# Side-chain changes in an antibody Fv against a YARHG domain protein

The target was a YARHG domain-containing protein from Aquificota.

Target sequence: MRKLLFVLFLTLPALSKQIGITQEQFCHFSYTIYKGCYQRGLMPGVDCNTLSEGIKFGKGFNKKQVDYIKKSCKTGCFLGKNKFKLQSENVFVENCLK

Starting Fv, with VH and VL each numbered sequentially: VH: QVQLVQSGAEVKKPGSSVKVSCKASGGSISDFGISWVRQAPGQGLEWMGWIFASYDMTNYAQKFQGRVIITADESSNTAYMELNSLKSEDTAVYYCAKMKKIEGDSDDSYNTFVLDIWGQGTMVTVSS VL: DIVLTQTPLSLPVSLGDQASISCRSSQSLDDDDDDTSLHWYLQKPGQSPKLLIYKVSNRASGVPDRFSGSGSGTDFTLKISRVEAEDLGVYFCSQNYYLLDATFGAGTKLELK

Predicted complex (target, then binder):
């Protein structure tokens, strides 16, 4: 399937993500990861690089989406470790949609 | 008392790069973030980005994404800002500043930051 | 990006005057947690900027009580009840509503008539 759809689905992971979810849905999903990593950051002994690089991605995420989710996790974890407040889903999603 | 001392003025040609240093004393850059802010002659302040060295964490303003690299050397207690592909409009004074976390209404969280200690500034002139 | 518009850009005063500086944001800076990340800095002639007011109305250490800040939503004001010579310079508002990102207003120059 991927090889036969090479021209039309050269970016099959990217197209399936765009077809399967909107940018708004992606931003809300990214918030879920951000919040989870924040909660882990509140716990002692977590390494934020290890946490973010350990995220497993299913098929259908393109490199930009993977990079964004890893950055969101690292940021969330950092905020937790530094005891910054967790920003609201609305604020996070507004920034994500820019 | 934290103090930030920056490297000296530089004159650069368009297309080149500049790397400005910011050495901290009276405190460790392992304990606080460093922001970089620039000011073109007669103009306002423009935030460029920050680094929290102990967390290997950086963030850049969208305008400078891809051109700015902010680094730190904890062993020398020095932060650096490198700006690439210089243009004449990059002529400015470049400041480093210490980030201070400000507590929110809850005692257990910080809800913002401010720039409480500033370096003396570094004039970078880009001219042909 | 969140744009901060300061008015006036230049504010000529006599010593002893009351001064009022406006900062307007392109969007509300109030978030769901009733928290407002709007701050004021003063840059005196030939000097680096210095923190003046944080979180709308809180004076930084060593800032005289003639300085006061107020506002919410999109509209914020810095007031000086009685201008002194040491107050001259450029006043900047700043925000970090998205917490880790920041912008500044263009500045208001407080100067003698």
């Amino acid at each position: 399937m991927r090889k036969l759809l090479f021209v039309l689905f050269l970016t099959l992971p990217a197209l399936s993500k765009q077809i399967g979810i909107t940018q708004e849905q992606f931003c809300h999903f990214s918030y879920t990861i951000y919040k989870g990593c924040y909660q882990r950051g509140l716990m002692p002994g977590v390494d934020c690089n290890t946490l973010s690089e350990g995220i497993k991605f299913g098929k259908g995420f393109n490199k930009k989406q993977v990079d964004y989710i890893k950055k969101s996790c690292k940021t969330g974890c950092f905020l937790g470790k530094n005891k910054f407040k967790l920003q609201s889903e609305n604020v996070f999603v507004e920034n994500c949609l820019k | 008392q934290v103090q930030l001392v920056q490297s000296g003025a530089e004159v650069k040609k368009p297309g080149s790069s500049v790397k400005v240093s910011c050495k901290a004393s009276g405190g460790s850059i392992s304990d606080f973030g460093i922001s970089w802010v620039r000011q073109a002659p007669g103009q306002g302040l423009e935030w460029m980005g920050w680094i929290f060295a102990s967390y290997d964490m950086t963030n850049y303003a969208q305008k400078f994404q891809g051109r700015v690299i902010i680094t730190a050397d904890e062993s020398s207690n020095t932060a650096y800002m490198e700006l690439n592909s210089l243009k004449s409009e990059d002529t400015a004074v470049y400041y480093c500043a210490k980030m201070k976390k400000i507590e929110g209404d809850s005692d257990d969280s910080y809800n913002t930051f401010v720039l409480d200690i500033w370096g003396q500034g570094t004039m970078v002139t880009v001219s042909s | 990006d969140i744009v901060l518009t300061q008015t006036p850009l230049s504010l000529p005063v006599s010593l002893g005057d009351q001064a009022s500086i406006s900062c307007r944001s392109s969007q509300s800076l109030d978030d769901d947690d009733d928290d407002t990340s709007l701050h004021w800095y003063l840059q005196k002639p030939g000097q680096s900027p210095k923190l003046l007011i944080y979180k709308v109305s809180n004076r930084a250490s060593g800032v005289p009580d003639r300085f006061s800040g107020s506002g919410s939503g999109t509209d914020f004001t810095l007031k000086i009840s009685r201008v002194e010579a040491e107050d001259l310079g450029v006043y900047f508002c700043s925000q970090n509503y998205y917490l880790l990102d920041a912008t500044f207003g263009a500045g208001t120059k407080l100067e003698l008539k």

All structures and binding effects here came from computational prediction, and none was measured.

## VL L100W

The first candidate put tryptophan in place of VL Leu100, a CDR-L3 residue resting against the target's helical Thr75. In the prediction, L100W seemed to hurt binding badly. The complex could no longer be modelled reliably, so the new contacts were unknown. The indole may have been too bulky for the space beside the helix, and leucine stayed.

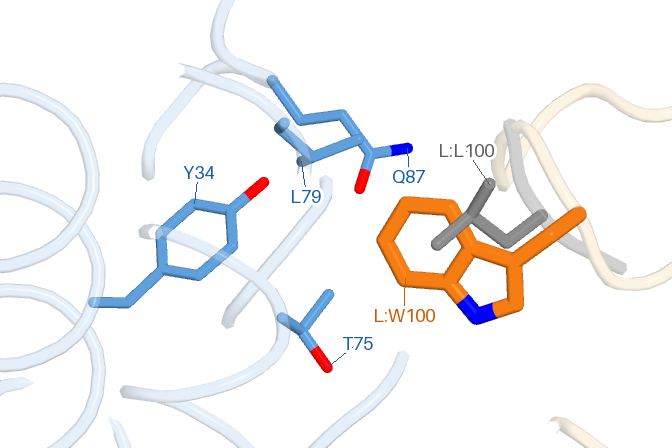
VL L100W near target Tyr34, Thr75, Leu79 and Gln87, with the old side chain gray, the new one orange and target residues blue. Here and below, any dashes link polar atoms that lie close in one sampled model; a bond that most other predictions lack is treated as absent in the text.

## VL Y97S

VL Tyr97, also in CDR-L3, lay against target Val91 and shared a backbone hydrogen bond with Gln87. Carrying Y97S, the Fv was predicted to bind more strongly than the starting design, and it became the best design so far.

Serine only grazed target Lys85. Elsewhere, VH Trp50 settled against target Phe78, while VH Thr58 lost its hydrogen bond to Lys71 and VL Tyr98 left Val91. Removing the ring may have let the Fv seat differently, though the contacts alone did not explain the gain.

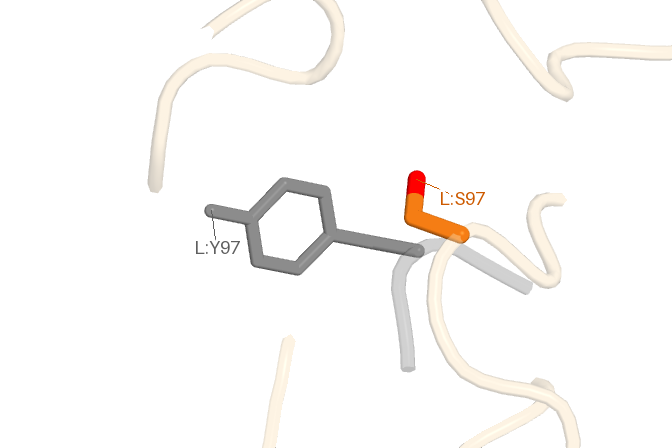
VL Y97S with the old binder superimposed on the new pose, and no target residue near enough to draw.

## VH F52L

In CDR-H2, VH Phe52 packed against the target's helical Phe78, and this candidate made it leucine. The predicted result was a much worse binder, with no trustworthy pose. Leucine kept the hydrophobic character but lacked the broad, flat face, which suggested that the ring-to-ring fit mattered.

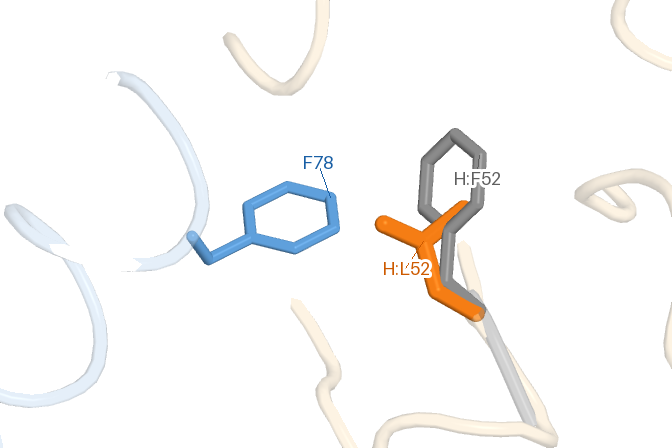
VH F52L beside target Phe78, with the variant superimposed on the earlier design's pose.

## VH F52R

The same phenylalanine, still against target Phe78, was next changed to arginine. The predicted call was sharply reduced binding, again without a dependable model. Arginine can stack on aromatic rings, but it also brought positive charge to a lysine-rich surface. Both substitutions pointed to a need for an aromatic side chain, and VH Phe52 was kept.

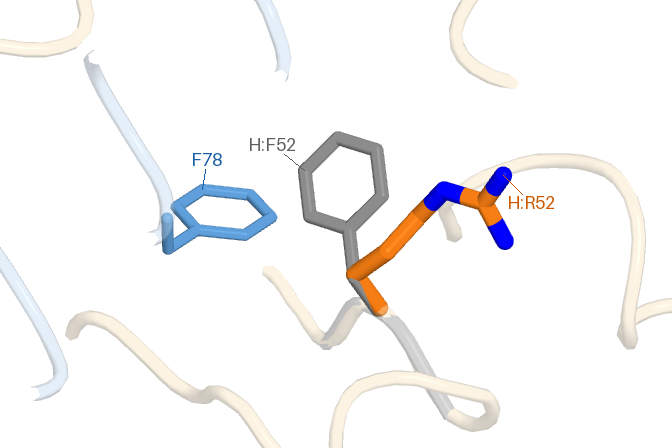
VH F52R beside target Phe78, with the variant placed in the earlier design's pose.

## VH M57L

VH Met57 in CDR-H2 lay along the target helix, touching Lys74, Thr75 and Phe78. For predicted binding, changing it to leucine was beneficial, and M57L joined Y97S in the best design so far.

Leucine kept Thr75 and Phe78 and reached Lys71 instead of Lys74. Nearby, VH Tyr55 gained contact with target Cys48 and a backbone hydrogen bond to Lys74, but lost its bond to Asn82. The VH Asp56 salt bridge to Lys74 and the VH Trp50 contact with Phe78 also went. A less flexible hydrophobic side chain plausibly fitted the helix better, although these trades left the cause uncertain.

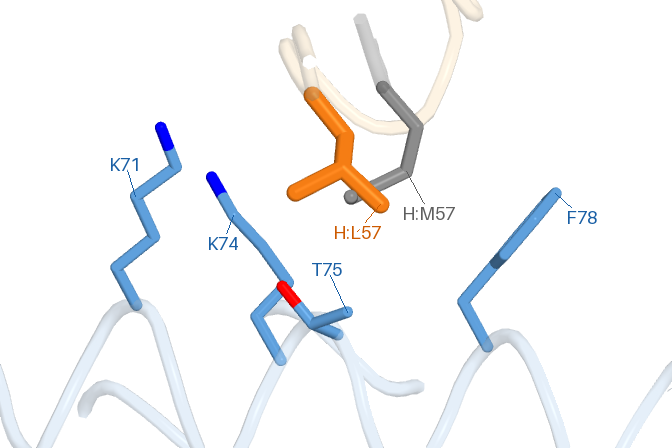
VH M57L with target Lys71, Lys74, Thr75 and Phe78.

## VH N111Q

VH Asn111 in CDR-H3 hydrogen-bonded to the backbone of target Asn82, paired backbone to backbone with Lys83, and packed against Lys83 and Phe84. Lengthening it to glutamine seemed, in the model, to hurt binding greatly.

Glutamine kept the pairing and packing but lost the bond to Asn82. VL Asp34 also lost its salt bridge to target Lys85, and new contacts from VH Gln62 to Lys98 and VL Asp31 to Lys85 did not compensate. The extra methylene probably carried the amide past its partner, so asparagine stayed.

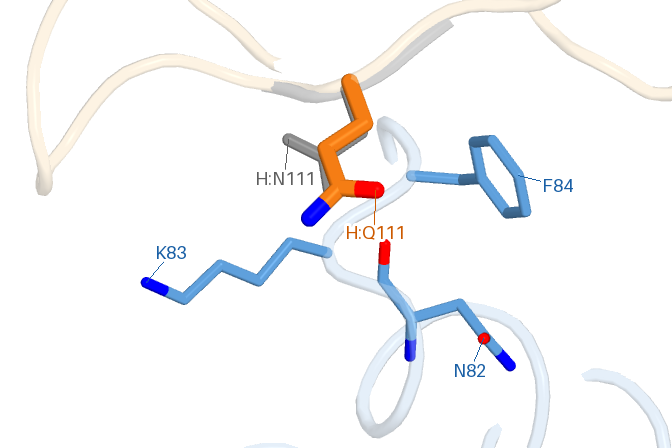
VH N111Q with target Asn82, Lys83 and Phe84.

## VH Y55A

VH Tyr55 in CDR-H2 touched target Cys48 and Phe78 and had a backbone hydrogen bond with Lys74. With alanine there, the Fv was predicted to bind about as well as the best design so far, and the change was not adopted.

Alanine retained only the Phe78 contact, but VH Asp56 regained its salt bridge to Lys74 and VH Leu57 packed against that lysine too. Either the ring contributed little or its neighbours made up the loss.

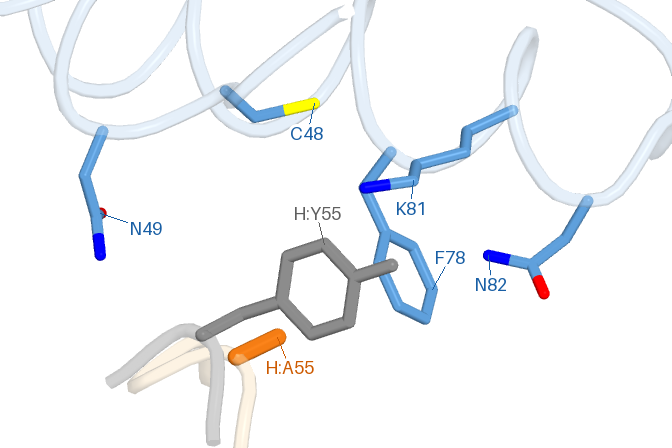
VH Y55A with target Cys48, Asn49, Phe78, Lys81 and Asn82.

## VL D32L

This candidate put leucine at VL Asp32, part of an acidic stretch of CDR-L1, where it formed a salt bridge with target Lys85. The prediction was a far worse binder, and no reliable pose emerged. Leucine could not pair with the lysine's charge and may also have disturbed this polar loop. The aspartate was retained.

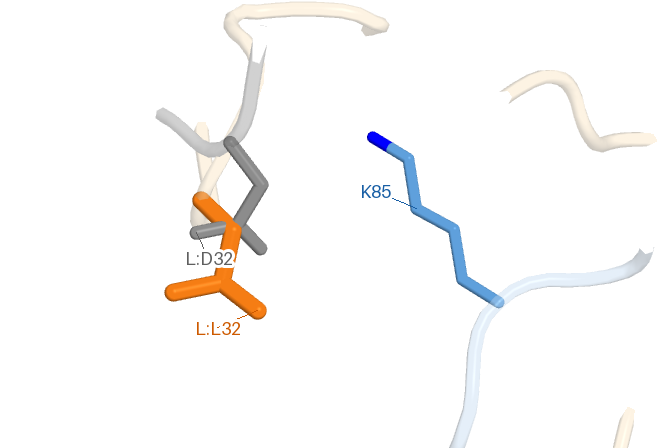
VL D32L beside target Lys85.

## VH N111G

Here glycine replaced VH Asn111, removing the side chain that bonded to target Asn82 and lay against Lys83 and Phe84. The predicted call was reduced binding, so the change was dropped.

Only the backbone pairing with Lys83 survived. VH Lys101 gained packing against target Asn82, but the salt bridge from VL Asp34 to Lys85 broke again. As with glutamine, backbone pairing appeared insufficient without a correctly placed amide.

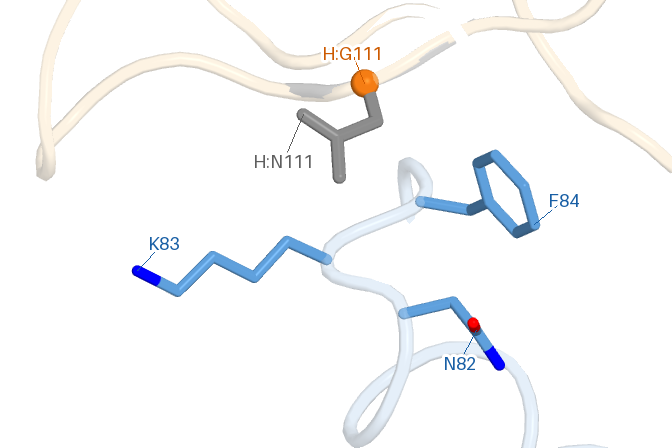
VH N111G with target Asn82, Lys83 and Phe84.

## VL L99I

VL Leu99 in CDR-L3 sat in a hydrophobic patch formed by target Phe78, Leu79 and Phe84. Switching to isoleucine was beneficial for predicted binding, and this candidate became the best design so far.

Isoleucine held Leu79 and Phe84 but gave up Phe78, while VH Tyr55 recovered its hydrogen bond to target Asn82. The beta-branched shape may have suited the patch better or steadied the loop, since the residue itself gained no new partner.

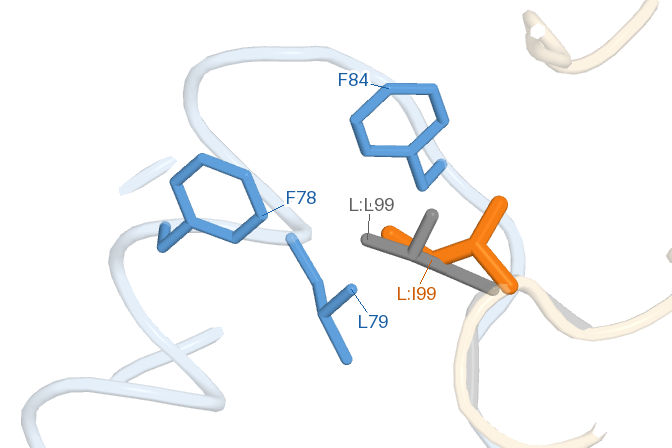
VL L99I with target Phe78, Leu79 and Phe84.

## VL D101H

VL Asp101 in CDR-L3 made only glancing contact with target Gln87. Changing it to histidine seemed not to matter for predicted binding, and aspartate stayed.

Histidine packed against Gln87 and hydrogen-bonded to both Gln87 and Asn95. Such bonds at the edge of an interface may merely replace bonds to water, which would explain the lack of benefit.

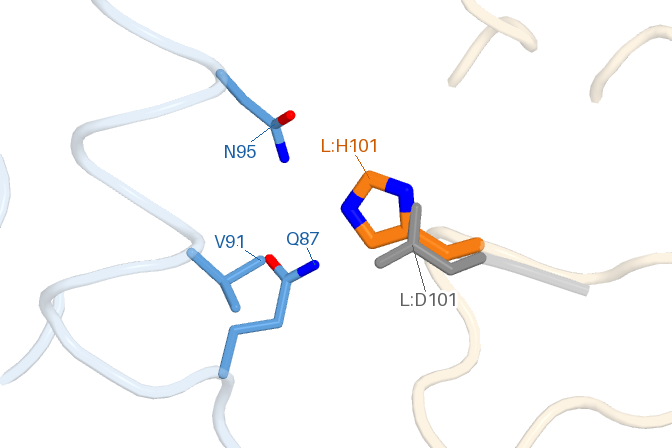
VL D101H with target Gln87, Val91 and Asn95.

## VL L100I

VL Leu100, by now touching target Gln87 as well as Thr75, was changed to isoleucine. Carrying L100I, the Fv was expected to bind more weakly than the best design so far, and the change was discarded.

Isoleucine lost Thr75 and only brushed Tyr34 and Gln87. Together with the tryptophan result, this suggested a site that needed leucine's particular size and branching. The swap that had helped one position earlier did not transfer.

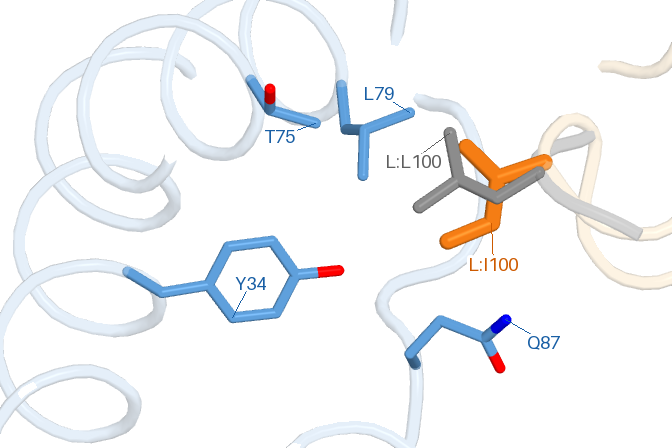
VL L100I with target Tyr34, Thr75, Leu79 and Gln87.

## VL Y98K

VL Tyr98 in CDR-L3 lay across the target loop at Lys85, Leu86 and Gln87. Lysine in its place gave a worse predicted binder and was not kept.

The new side chain left that loop and just reached Val91, though VL Asp32 picked up a salt bridge to Lys85. Losing the ring's broad contact was the likely cost, perhaps compounded by positive charge near Lys85.

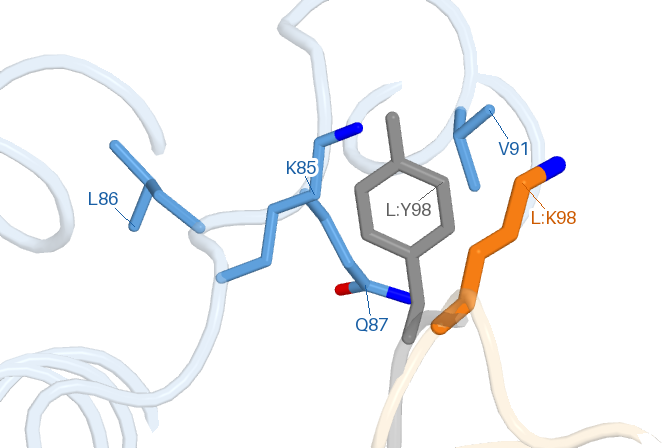
VL Y98K with target Lys85, Leu86, Gln87 and Val91.

## VH D107E

VH Asp107 in CDR-H3 shared a backbone hydrogen bond with target Lys83 and was lengthened to glutamate. The predicted call was essentially unchanged binding, so aspartate remained. Glutamate made the same bond and carried the same charge, so side-chain length probably mattered little here.

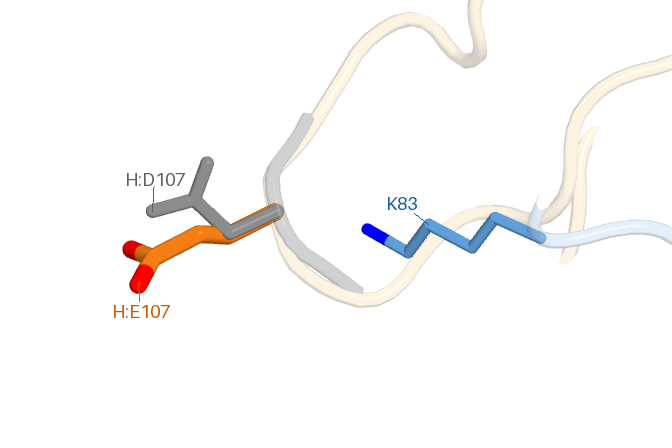
VH D107E beside target Lys83.

## VH Y110D

VH Tyr110 in CDR-H3 packed against target Phe84 and Lys85. Replacing it with aspartate was harmful to predicted binding, and tyrosine stayed.

Aspartate still touched both residues but formed no salt bridge with the lysine, and VL Ile99 lost contact with target Leu79. A small charged group was presumably a poor substitute for a ring beside Phe84, even on this basic surface.

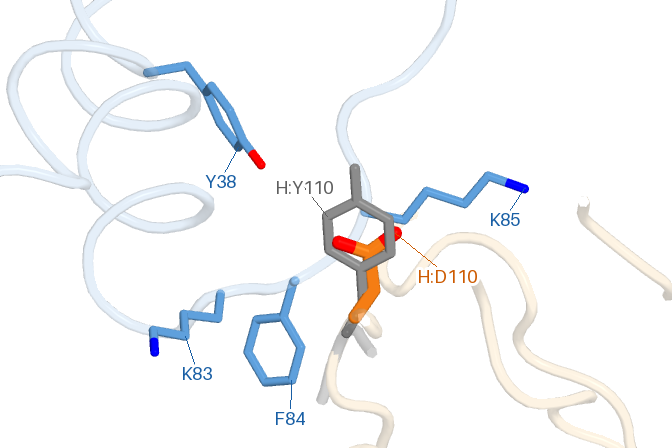
VH Y110D with target Tyr38, Lys83, Phe84 and Lys85.

## VH N111D

VH Asn111, still bonded to the backbone of target Asn82 and nestled against Lys83 and Phe84, was changed to the similarly shaped aspartate. In the prediction, this seemed to hurt binding, and it was not carried forward.

Aspartate kept the packing and backbone pairing but lost the Asn82 bond, while VH Lys101 shifted its own hydrogen bond to the backbone of Asn82. A carboxylate cannot donate a hydrogen to a backbone carbonyl. All three substitutions lost that bond, suggesting that both asparagine's length and its donor group were needed.

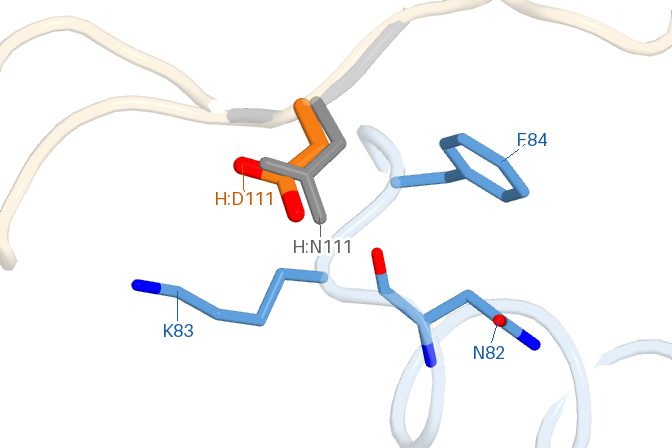
VH N111D with target Asn82, Lys83 and Phe84.

## The final design and what the target favored

The best design overall carried VH M57L, VL Y97S and VL L99I. Its interface was modelled confidently, and it was predicted to bind far better than the starting Fv.

Final sequence: VH: QVQLVQSGAEVKKPGSSVKVSCKASGGSISDFGISWVRQAPGQGLEWMGWIFASYDLTNYAQKFQGRVIITADESSNTAYMELNSLKSEDTAVYYCAKMKKIEGDSDDSYNTFVLDIWGQGTMVTVSS VL: DIVLTQTPLSLPVSLGDQASISCRSSQSLDDDDDDTSLHWYLQKPGQSPKLLIYKVSNRASGVPDRFSGSGSGTDFTLKISRVEAEDLGVYFCSQNSYILDATFGAGTKLELK

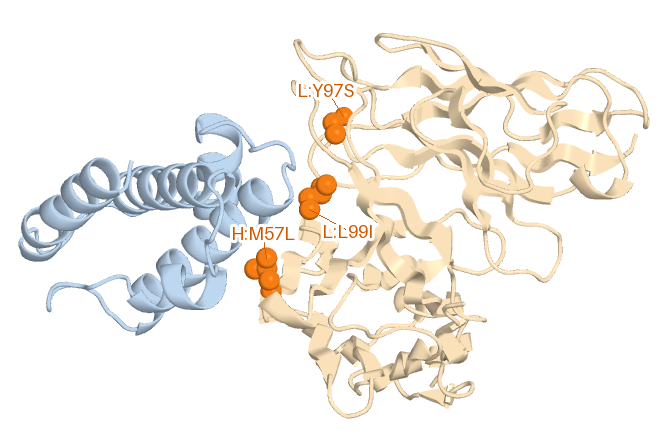
The whole final complex, with the target pale blue, the binder pale orange and the changed side chains VH Leu57, VL Ser97 and VL Ile99 as orange spheres.

The predictions favored closely fitted hydrophobic side chains along the target helix and neighbouring Phe84. That meant an aromatic ring at VH Phe52 against Phe78, leucine at VH 57 and VL 100 by Thr75, and isoleucine at VL 99 against Leu79 and Phe84.

Along the target's Asn82 to Gln87 stretch, they favored asparagine at VH 111 for backbone recognition, tyrosines at VH 110 and VL 98 for packing, and an acidic CDR-L1 facing Lys85. VL Asp32 was worth keeping, even though VL Asp31 and Asp34 made the salt bridges in the final model. Serine was preferred to tyrosine at VL 97, while VH 55, VH 107 and VL 101 each tolerated the one change tried.

The changes to avoid, by these predictions, were extra bulk or altered branching at VL 100, loss of the rings at VH 52, VH 110 or VL 98, a hydrophobic residue at VL 32, and even conservative replacements of VH Asn111.